The target is a helix-turn-helix transcriptional regulator from Clostridiaceae, possibly a single domain of it.

Target sequence: MQTDNKKIIGANIKKARKSKSMTQLEVAEKINISRNYLSDLENGRYAPSSEKLLLLAKCLELDVNKILKQIEM

Starting nanobody binder, numbered sequentially: QVQLVESGGGLVQAEGSLRLSCLVSGDPSSVYGIGWYRQAPGKQREFVARINLIGDTNYADSVRGRFTISKDNSKKTLYLQMGSLQPEDTAVYYCRLFSLSDYWGQGTQVTVSS

Folding the sequences together gives this model.
Amino acid sequence: MQTDNKKIIGANIKKARKSKSMTQLEVAEKINISRNYLSDLENGRYAPSSEKLLLLAKCLELDVNKILKQIEM
Amino acid sequence: QVQLVESGGGLVQAEGSLRLSCLVSGDPSSVYGIGWYRQAPGKQREFVARINLIGDTNYADSVRGRFTISKDNSKKTLYLQMGSLQPEDTAVYYCRLFSLSDYWGQGTQVTVSS
């Protein structure tokens, strides 16, 4: 069964956001995207560009190596 | 189209050194990282090293301290500097691009003689 990389990335973003007790709106405003777009990313409907993933990683202290390890499966 | 081409493999004596290169051609979108894997005959392919889009590196325990991953973005090239090579490092080494799609190179053979 093929791995769905969008869903892996989205789940990690959502988990990191919730662990910092931040709303989607707060995060979206910090990195200058719409709340709807962040919701789409978190639900795995879209994958972030490299630029947006970098901004999310800085904002949320996202563990990118953990994400890539999960994609490696 | 995105392609990964490894080079730099060959035959080397134990305790020797070798540098692998991986040229990334095309215009990959949403690149989250790039790395090296290896597969010895009769074994499963295993992780060797990775560098992510932030610049953080990660290494398999078996190569930590002996191998160094690096990249040159201007040349679109990933490197693996391999030192203190041992016969158990003998394998086909593959470059992998971490993106929405999996991109793999065709591999380059590294053979370490005792």

None of these binders has been made or assayed, so every structure and binding effect here is a prediction.

## Position 58

What does N58Y do in the binder's CDR2?

It leaves predicted binding essentially unchanged. Asn58 only grazes the target's Asn65, and tyrosine adds an equally faint touch on Lys69. The position seems too peripheral for a ring to matter, and the starting sequence remains the working design.

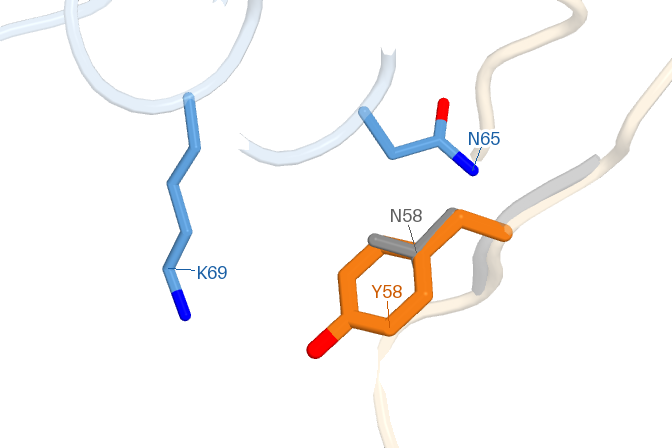
N58Y near target Asn65 and Lys69, with the old side chain gray, the new one orange and target residues blue. Only one of the repeated predictions is pictured each time, with dashes for its possible hydrogen bonds; the text follows the consensus of the predictions, so the two can differ.

## Position 53

How does L53T, also in CDR2, fare?

It is predicted to diminish binding. The binder's Leu53 nestles against the target's Ser50, Leu53, Leu54 and Val64, a mostly hydrophobic patch on its helices. Threonine, shorter and more polar, only brushes the first two and probably leaves the patch underfilled. Leucine stays.

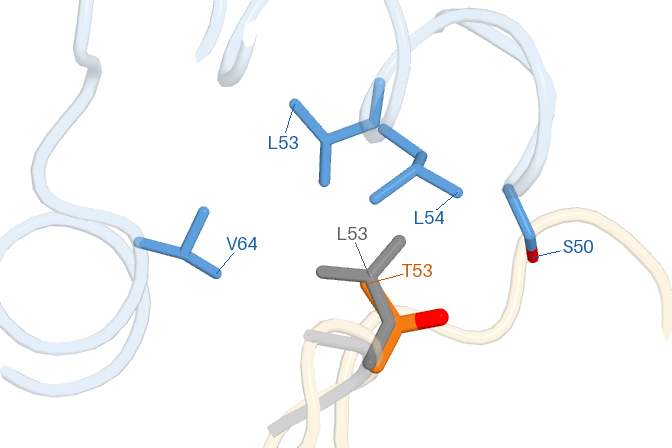
L53T with target Ser50, Leu53, Leu54 and Val64.

## Position 52

What happens when N52Q lengthens a CDR2 side chain by one carbon?

The mutation is computed to be strongly unfavorable. Asn52 rests against the target's Val64 and hydrogen bonds to its Asn65, whereas the glutamine variant cannot be placed reliably on the target. The amide chemistry is the same, which suggests that its exact reach matters. Asn52 is retained.

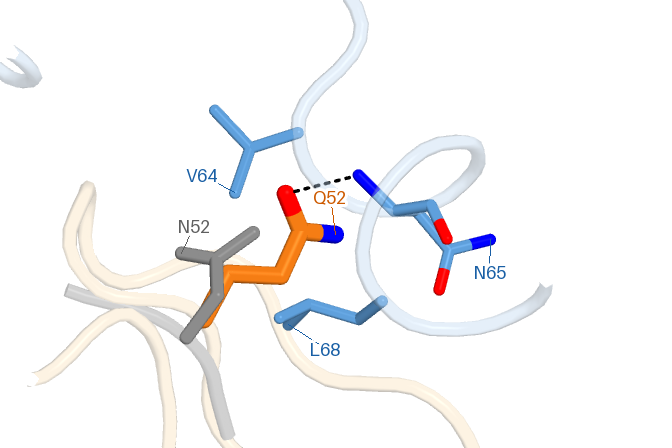
N52Q with target Val64, Asn65 and Leu68.

## Positions 98 and 100

What follows from making F98E and L100M together in CDR3?

The pair is predicted to diminish binding sharply and is discarded. Phe98 lies against the target's Leu68 and Glu72, while Leu100 contacts Ala47 and bonds to Asn5 through its backbone. The variant yields no dependable model of the complex. A negative charge beside Glu72 could be repelled, but the two mutations' effects cannot be separated.

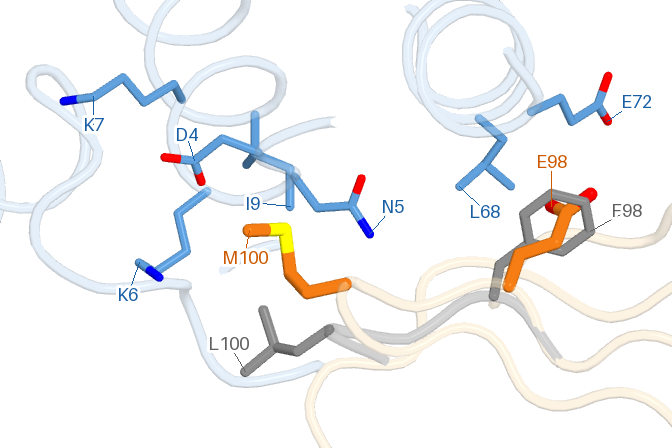
F98E and L100M laid onto the earlier design's pose, near target Asn5, Ile9, Leu68 and Glu72.

## Positions 32 and 52

How does Y32I in CDR1 combine with N52W in CDR2?

Together they are computed to be highly unfavorable, and neither is kept. Tyr32 leans on the target's Ile9 and Leu53 and hydrogen bonds to the backbone of Pro48. Isoleucine has no hydroxyl for such a bond, and tryptophan is far bulkier than Asn52. Either could explain why the variant's placement becomes uncertain.

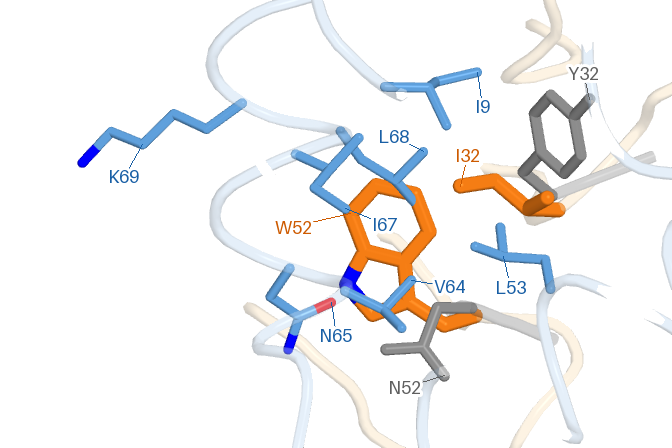
Y32I and N52W laid onto the earlier design's pose, near target Ile9, Leu53, Val64 and Asn65.

## Positions 30 and 33

What comes of pairing S30N with G33S in CDR1?

The pair is predicted to boost binding. Ser30 hydrogen bonds to the target's Pro48 backbone; Asn30 instead bonds to the Ser50 backbone and lies against Ser49. Gly33 merely skims Leu68, whereas Ser33 hydrogen bonds to Glu72. The binder's Tyr32 also gains contact with Ser50, Leu68 and Ile71.

Both new side chains find polar partners, though the gain cannot be assigned to either alone. Both enter the working design.

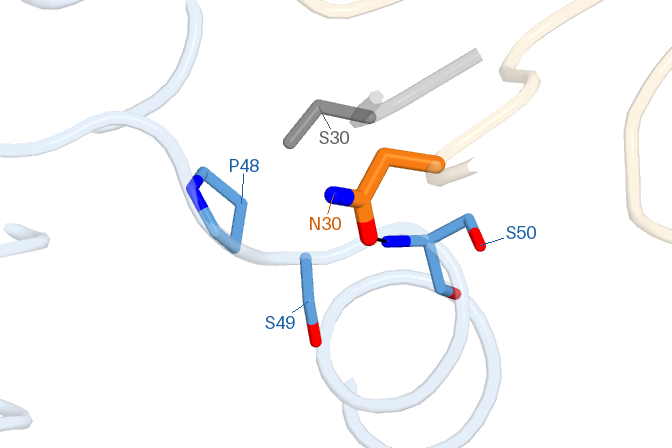
S30N with target Pro48, Ser49 and Ser50.

## Position 31

Does V31A make a difference in CDR1?

Its computed effect on binding is neutral. Valine and alanine each make only glancing contact with the target's Ser50, so valine's extra methyl groups seem to contribute little. The working design keeps Val31.

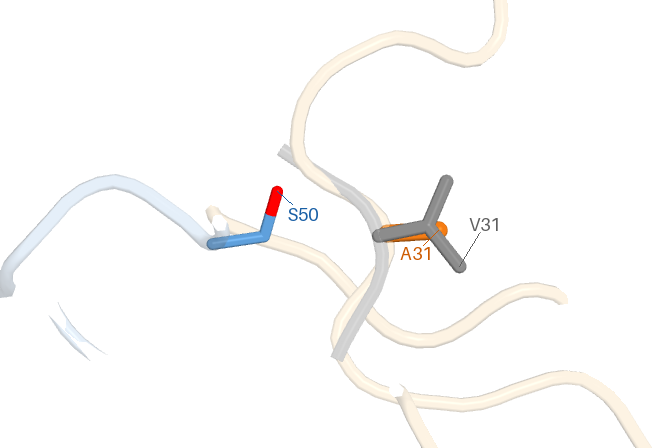
V31A beside target Ser50.

## Position 30

What happens when N30G removes a CDR1 side chain?

A steep drop in binding is predicted, and the variant has no trustworthy position on the target. Asn30 meets the target's Ser49 and bonds to the Ser50 backbone. Serine also found a backbone partner here, so a small polar side chain may anchor the loop in a way that flexible glycine cannot. Asn30 stays.

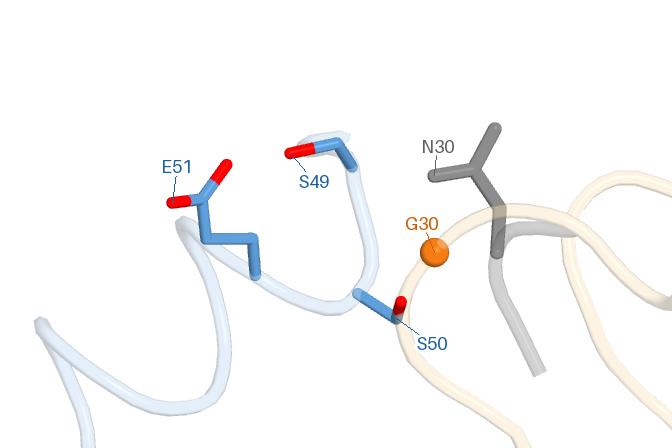
N30G laid onto the earlier design's pose, near target Ser49, Ser50 and Glu51.

## Arginine at position 32

What is the effect of Y32R?

It is computed to be very unfavorable, leaving the complex poorly defined. The binder's Tyr32 now touches the target's Met1, Ile9, Ser50, Leu53, Leu68 and Ile71, and bonds to the Pro48 backbone. Arginine can donate hydrogen bonds, but its charge probably suits these largely nonpolar surroundings badly. It is not adopted.

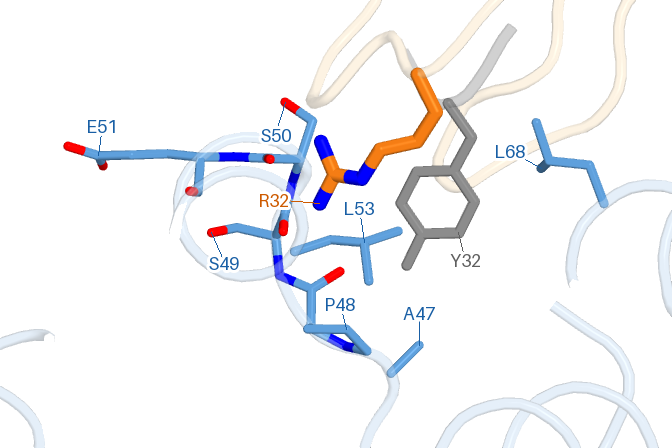
Y32R laid onto the earlier design's pose, near target Pro48, Ser50, Leu53 and Leu68.

## Aspartate at position 32

And what of the opposite charge, with Y32D?

This too is predicted to diminish binding greatly, with no convincing bound arrangement. Aspartate is much shorter than tyrosine, is costly to bury, and normally cannot donate a hydrogen bond to a backbone carbonyl. It probably replaces neither the ring's packing nor the link to the target's Pro48, so Tyr32 remains.

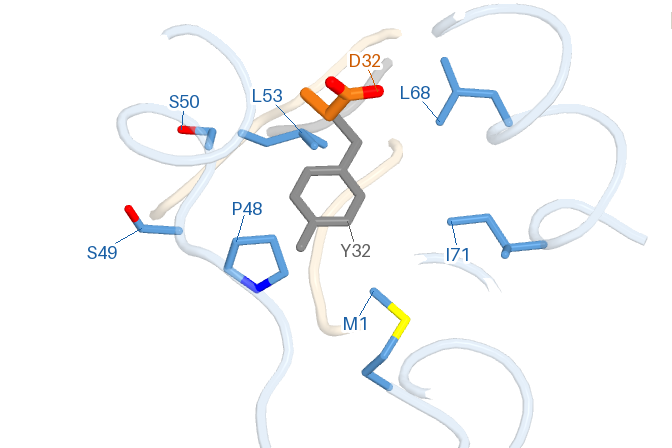
Y32D laid onto the earlier design's pose, near target Pro48, Leu53, Leu68 and Ile71.

## Tyrosine at position 52

How does the interface respond to N52Y?

The mutation is computed to be unfavorable and is set aside. Asn52 contacts the target's Val64 and Leu68 and hydrogen bonds to Asn65. Tyrosine lies along Asn65, Leu68 and Lys69, without that bond or the Val64 contact. The binder's Ile54 and Asp56 pick up Asn65, the latter with a hydrogen bond, but its Tyr32 loses Ser50 and Ile71, and its Tyr37 loses a bond to Glu72.

Asparagine's particular fit seems to matter. Size alone does not explain it, since the smaller glutamine cost more in the starting design.

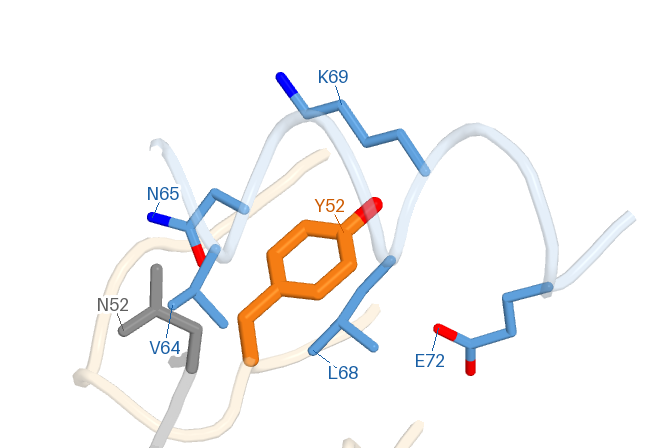
N52Y with target Val64, Asn65, Leu68, Lys69 and Glu72.

## Position 100

What does L100A do in CDR3?

It is predicted to diminish binding severely. Leu100 sits against the target's Ala47 and, in the working design, forms a backbone-to-backbone hydrogen bond with Met1. Alanine loses the bond and scarcely reaches Ala47. The binder's Asn52 and Ile54 also part from the target's Val64, suggesting that leucine helps seat the whole nanobody. Leu100 is kept.

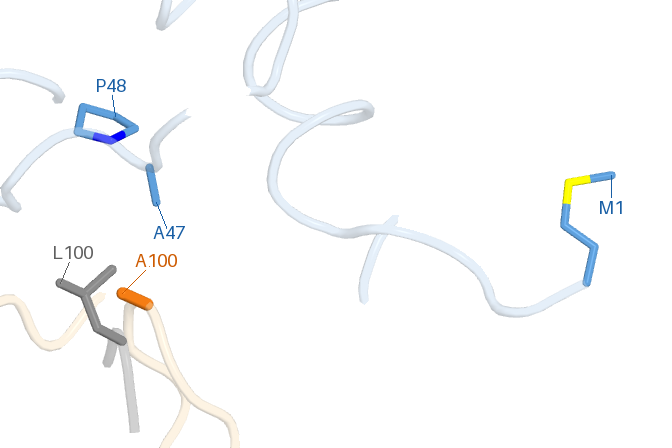
L100A with target Met1, Ala47 and Pro48.

## Positions 32 and 58

What results from combining Y32T with N58Y?

The combination is computed to be strongly unfavorable, and its binding mode is unresolved. Threonine has a hydroxyl but lacks Tyr32's ring and its reach toward the target's Pro48, while Asn58 hardly meets Asn65. N58Y alone was neutral in the starting design, making Y32T the likelier cause, although it is not tried separately. Neither carries forward.

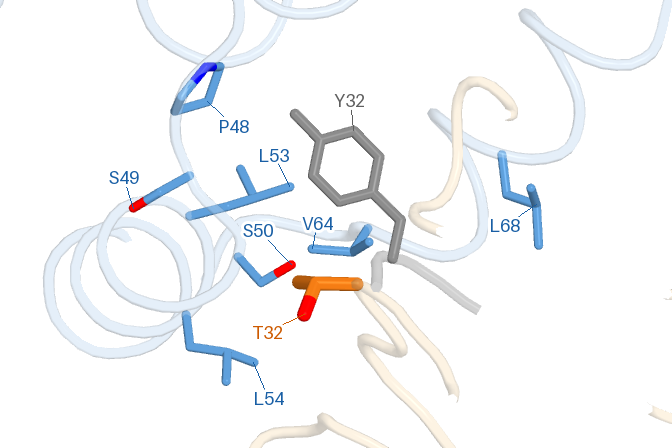
Y32T with target Pro48, Ser50, Leu53, Val64 and Leu68.

## Position 54

Does it matter if I54L moves a side-chain branch in CDR2?

Yes, the mutation is predicted to boost binding. The binder's Ile54 contacts the target's Leu54 and Val64; leucine keeps both and also reaches Lys58. Branching farther from the backbone may let it cover more of this helical surface, including the lysine's hydrocarbon stem. I54L joins the working design.

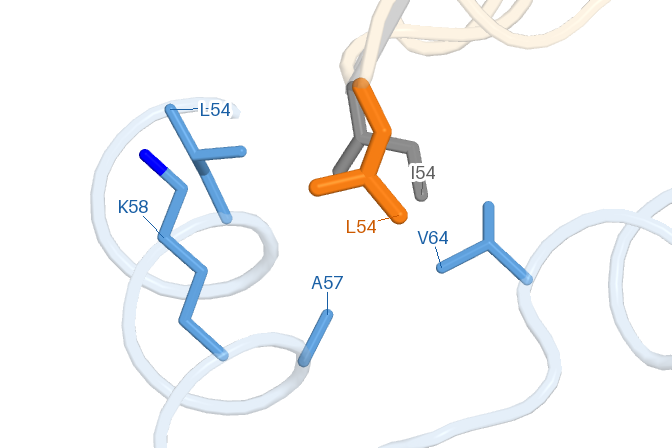
I54L with target Leu54, Ala57, Lys58 and Val64.

## Valine at position 32

How does Y32V fare in this working design?

Computed binding is greatly diminished, and no reliable complex emerges. Here the binder's Tyr32 contacts the target's Met1, Ser50, Leu53 and Leu68, still bonding to the Pro48 backbone. Valine is nonpolar but short and has no hydroxyl, so hydrophobicity alone appears insufficient. The mutation is dropped.

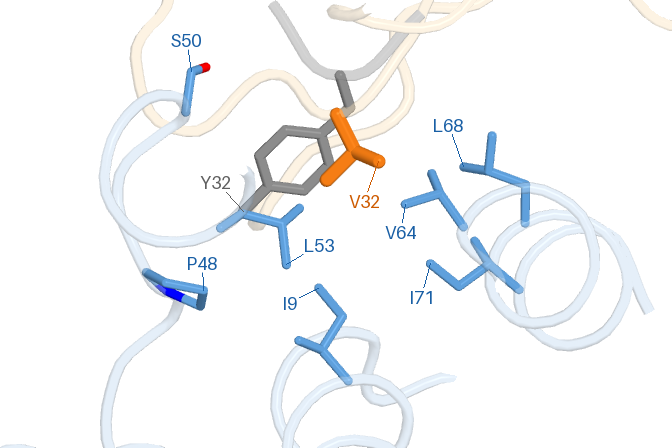
Y32V with target Ile9, Pro48, Ser50, Leu53 and Leu68.

## Glutamine at position 32

What about a neutral, polar side chain, with Y32Q?

It is computed to be highly unfavorable, again with an uncertain placement. Glutamine could in principle bond to the target's Pro48 backbone, but it offers no broad ring to Leu53 and Leu68. Taken together, the variants suggest that this site needs both tyrosine's ring and its hydroxyl. Tyr32 stays.

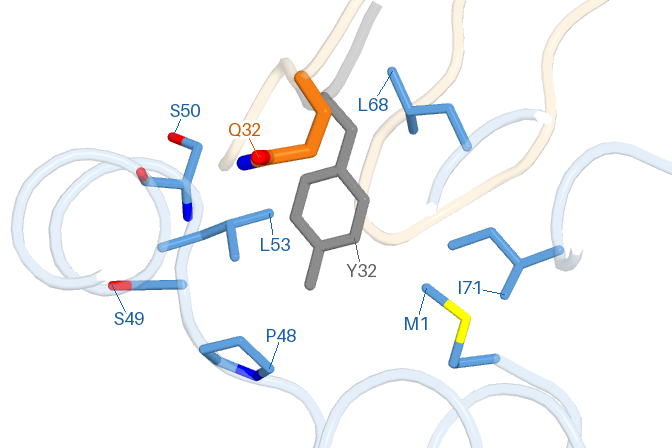
Y32Q laid onto the earlier design's pose, near target Met1, Pro48, Leu53 and Leu68.

## Position 99

What happens with S99G in CDR3?

It is predicted to boost binding substantially and becomes part of the working design. Serine and glycine both just graze the target's Met1, and the only new contact is between the binder's Ser33 and the target's Leu68. These contacts do not explain so large a gain. Glycine may allow a more comfortable loop shape between Phe98 and Leu100.

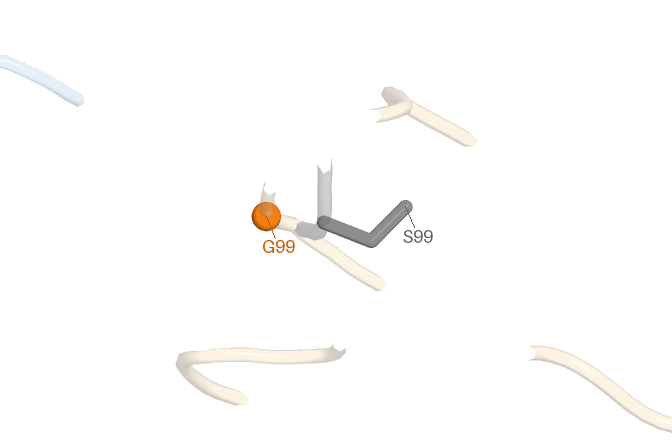
S99G, with no target residue close enough to be drawn.

## Position 50

What is the effect of R50H in CDR2?

The mutation is computed to be unfavorable. Arg50 lies against the target's Leu68 and forms a salt bridge with Glu72. Histidine, shorter and mostly uncharged, keeps Leu68 and bonds to Asn65 but gives up the bridge, probably a poor trade. The binder's Tyr32 also loses Met1, its Leu53 loses Val64, and its Arg96 loses a bond to the Glu72 backbone. Arg50 is retained.

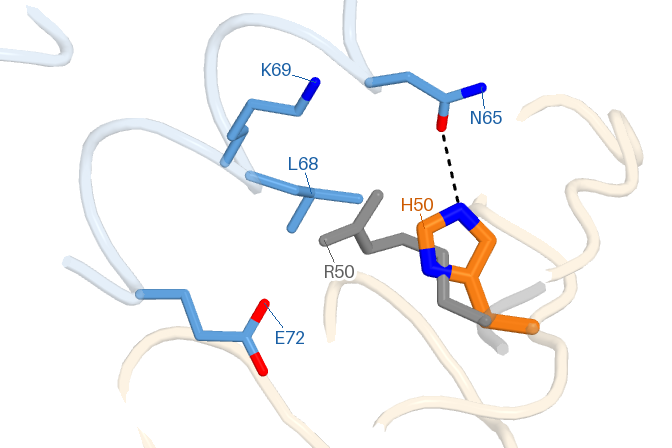
R50H with target Asn65, Leu68, Lys69 and Glu72.

## What the predictions favor

The best design carries S30N, G33S, I54L and S99G. It is predicted to bind far better than the starting nanobody, with a confidently modelled interface.

Final sequence: QVQLVESGGGLVQAEGSLRLSCLVSGDPSNVYSIGWYRQAPGKQREFVARINLLGDTNYADSVRGRFTISKDNSKKTLYLQMGSLQPEDTAVYYCRLFGLSDYWGQGTQVTVSS

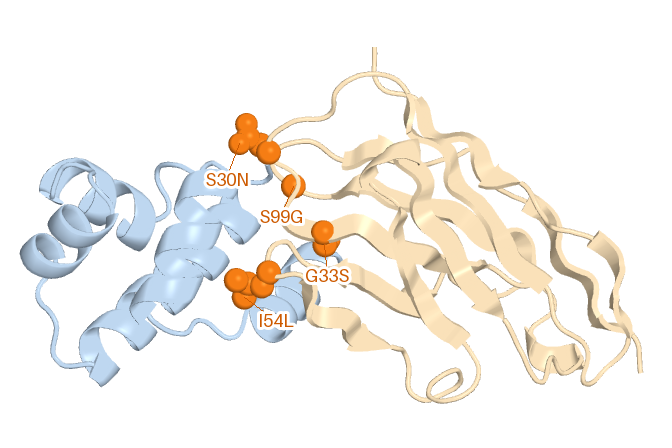
The whole final complex, with the target pale blue, the binder pale orange and side chains that differ from the start as orange spheres.

The predictions favor hydrophobic cover for the target's helices. Leucines at binder positions 53 and 54 share the patch formed by the target's Leu53, Leu54, Ala57 and Val64, while the binder's Phe98 covers Leu68 and Ile71. Tyrosine at binder position 32 links nonpolar packing to a hydrogen bond with the target's Pro48 backbone.

Around this core, they favor well-placed polar groups. The binder's Asn30 bonds to the target's Ser50 backbone, and its Asn52 to Asn65. The target's Glu72 gathers the binder's Ser33, Tyr37, Arg50 and Arg96, favoring hydrogen-bond donors and positive charge nearby. CDR3 does best with glycine at 99 and leucine at 100, while binder positions 31 and 58 tolerate the substitutions tried.

The predictions argue against replacing the binder's Tyr32, enlarging Asn52, shrinking Leu53 or Leu100, stripping the side chain from position 30, or giving up Arg50's salt bridge.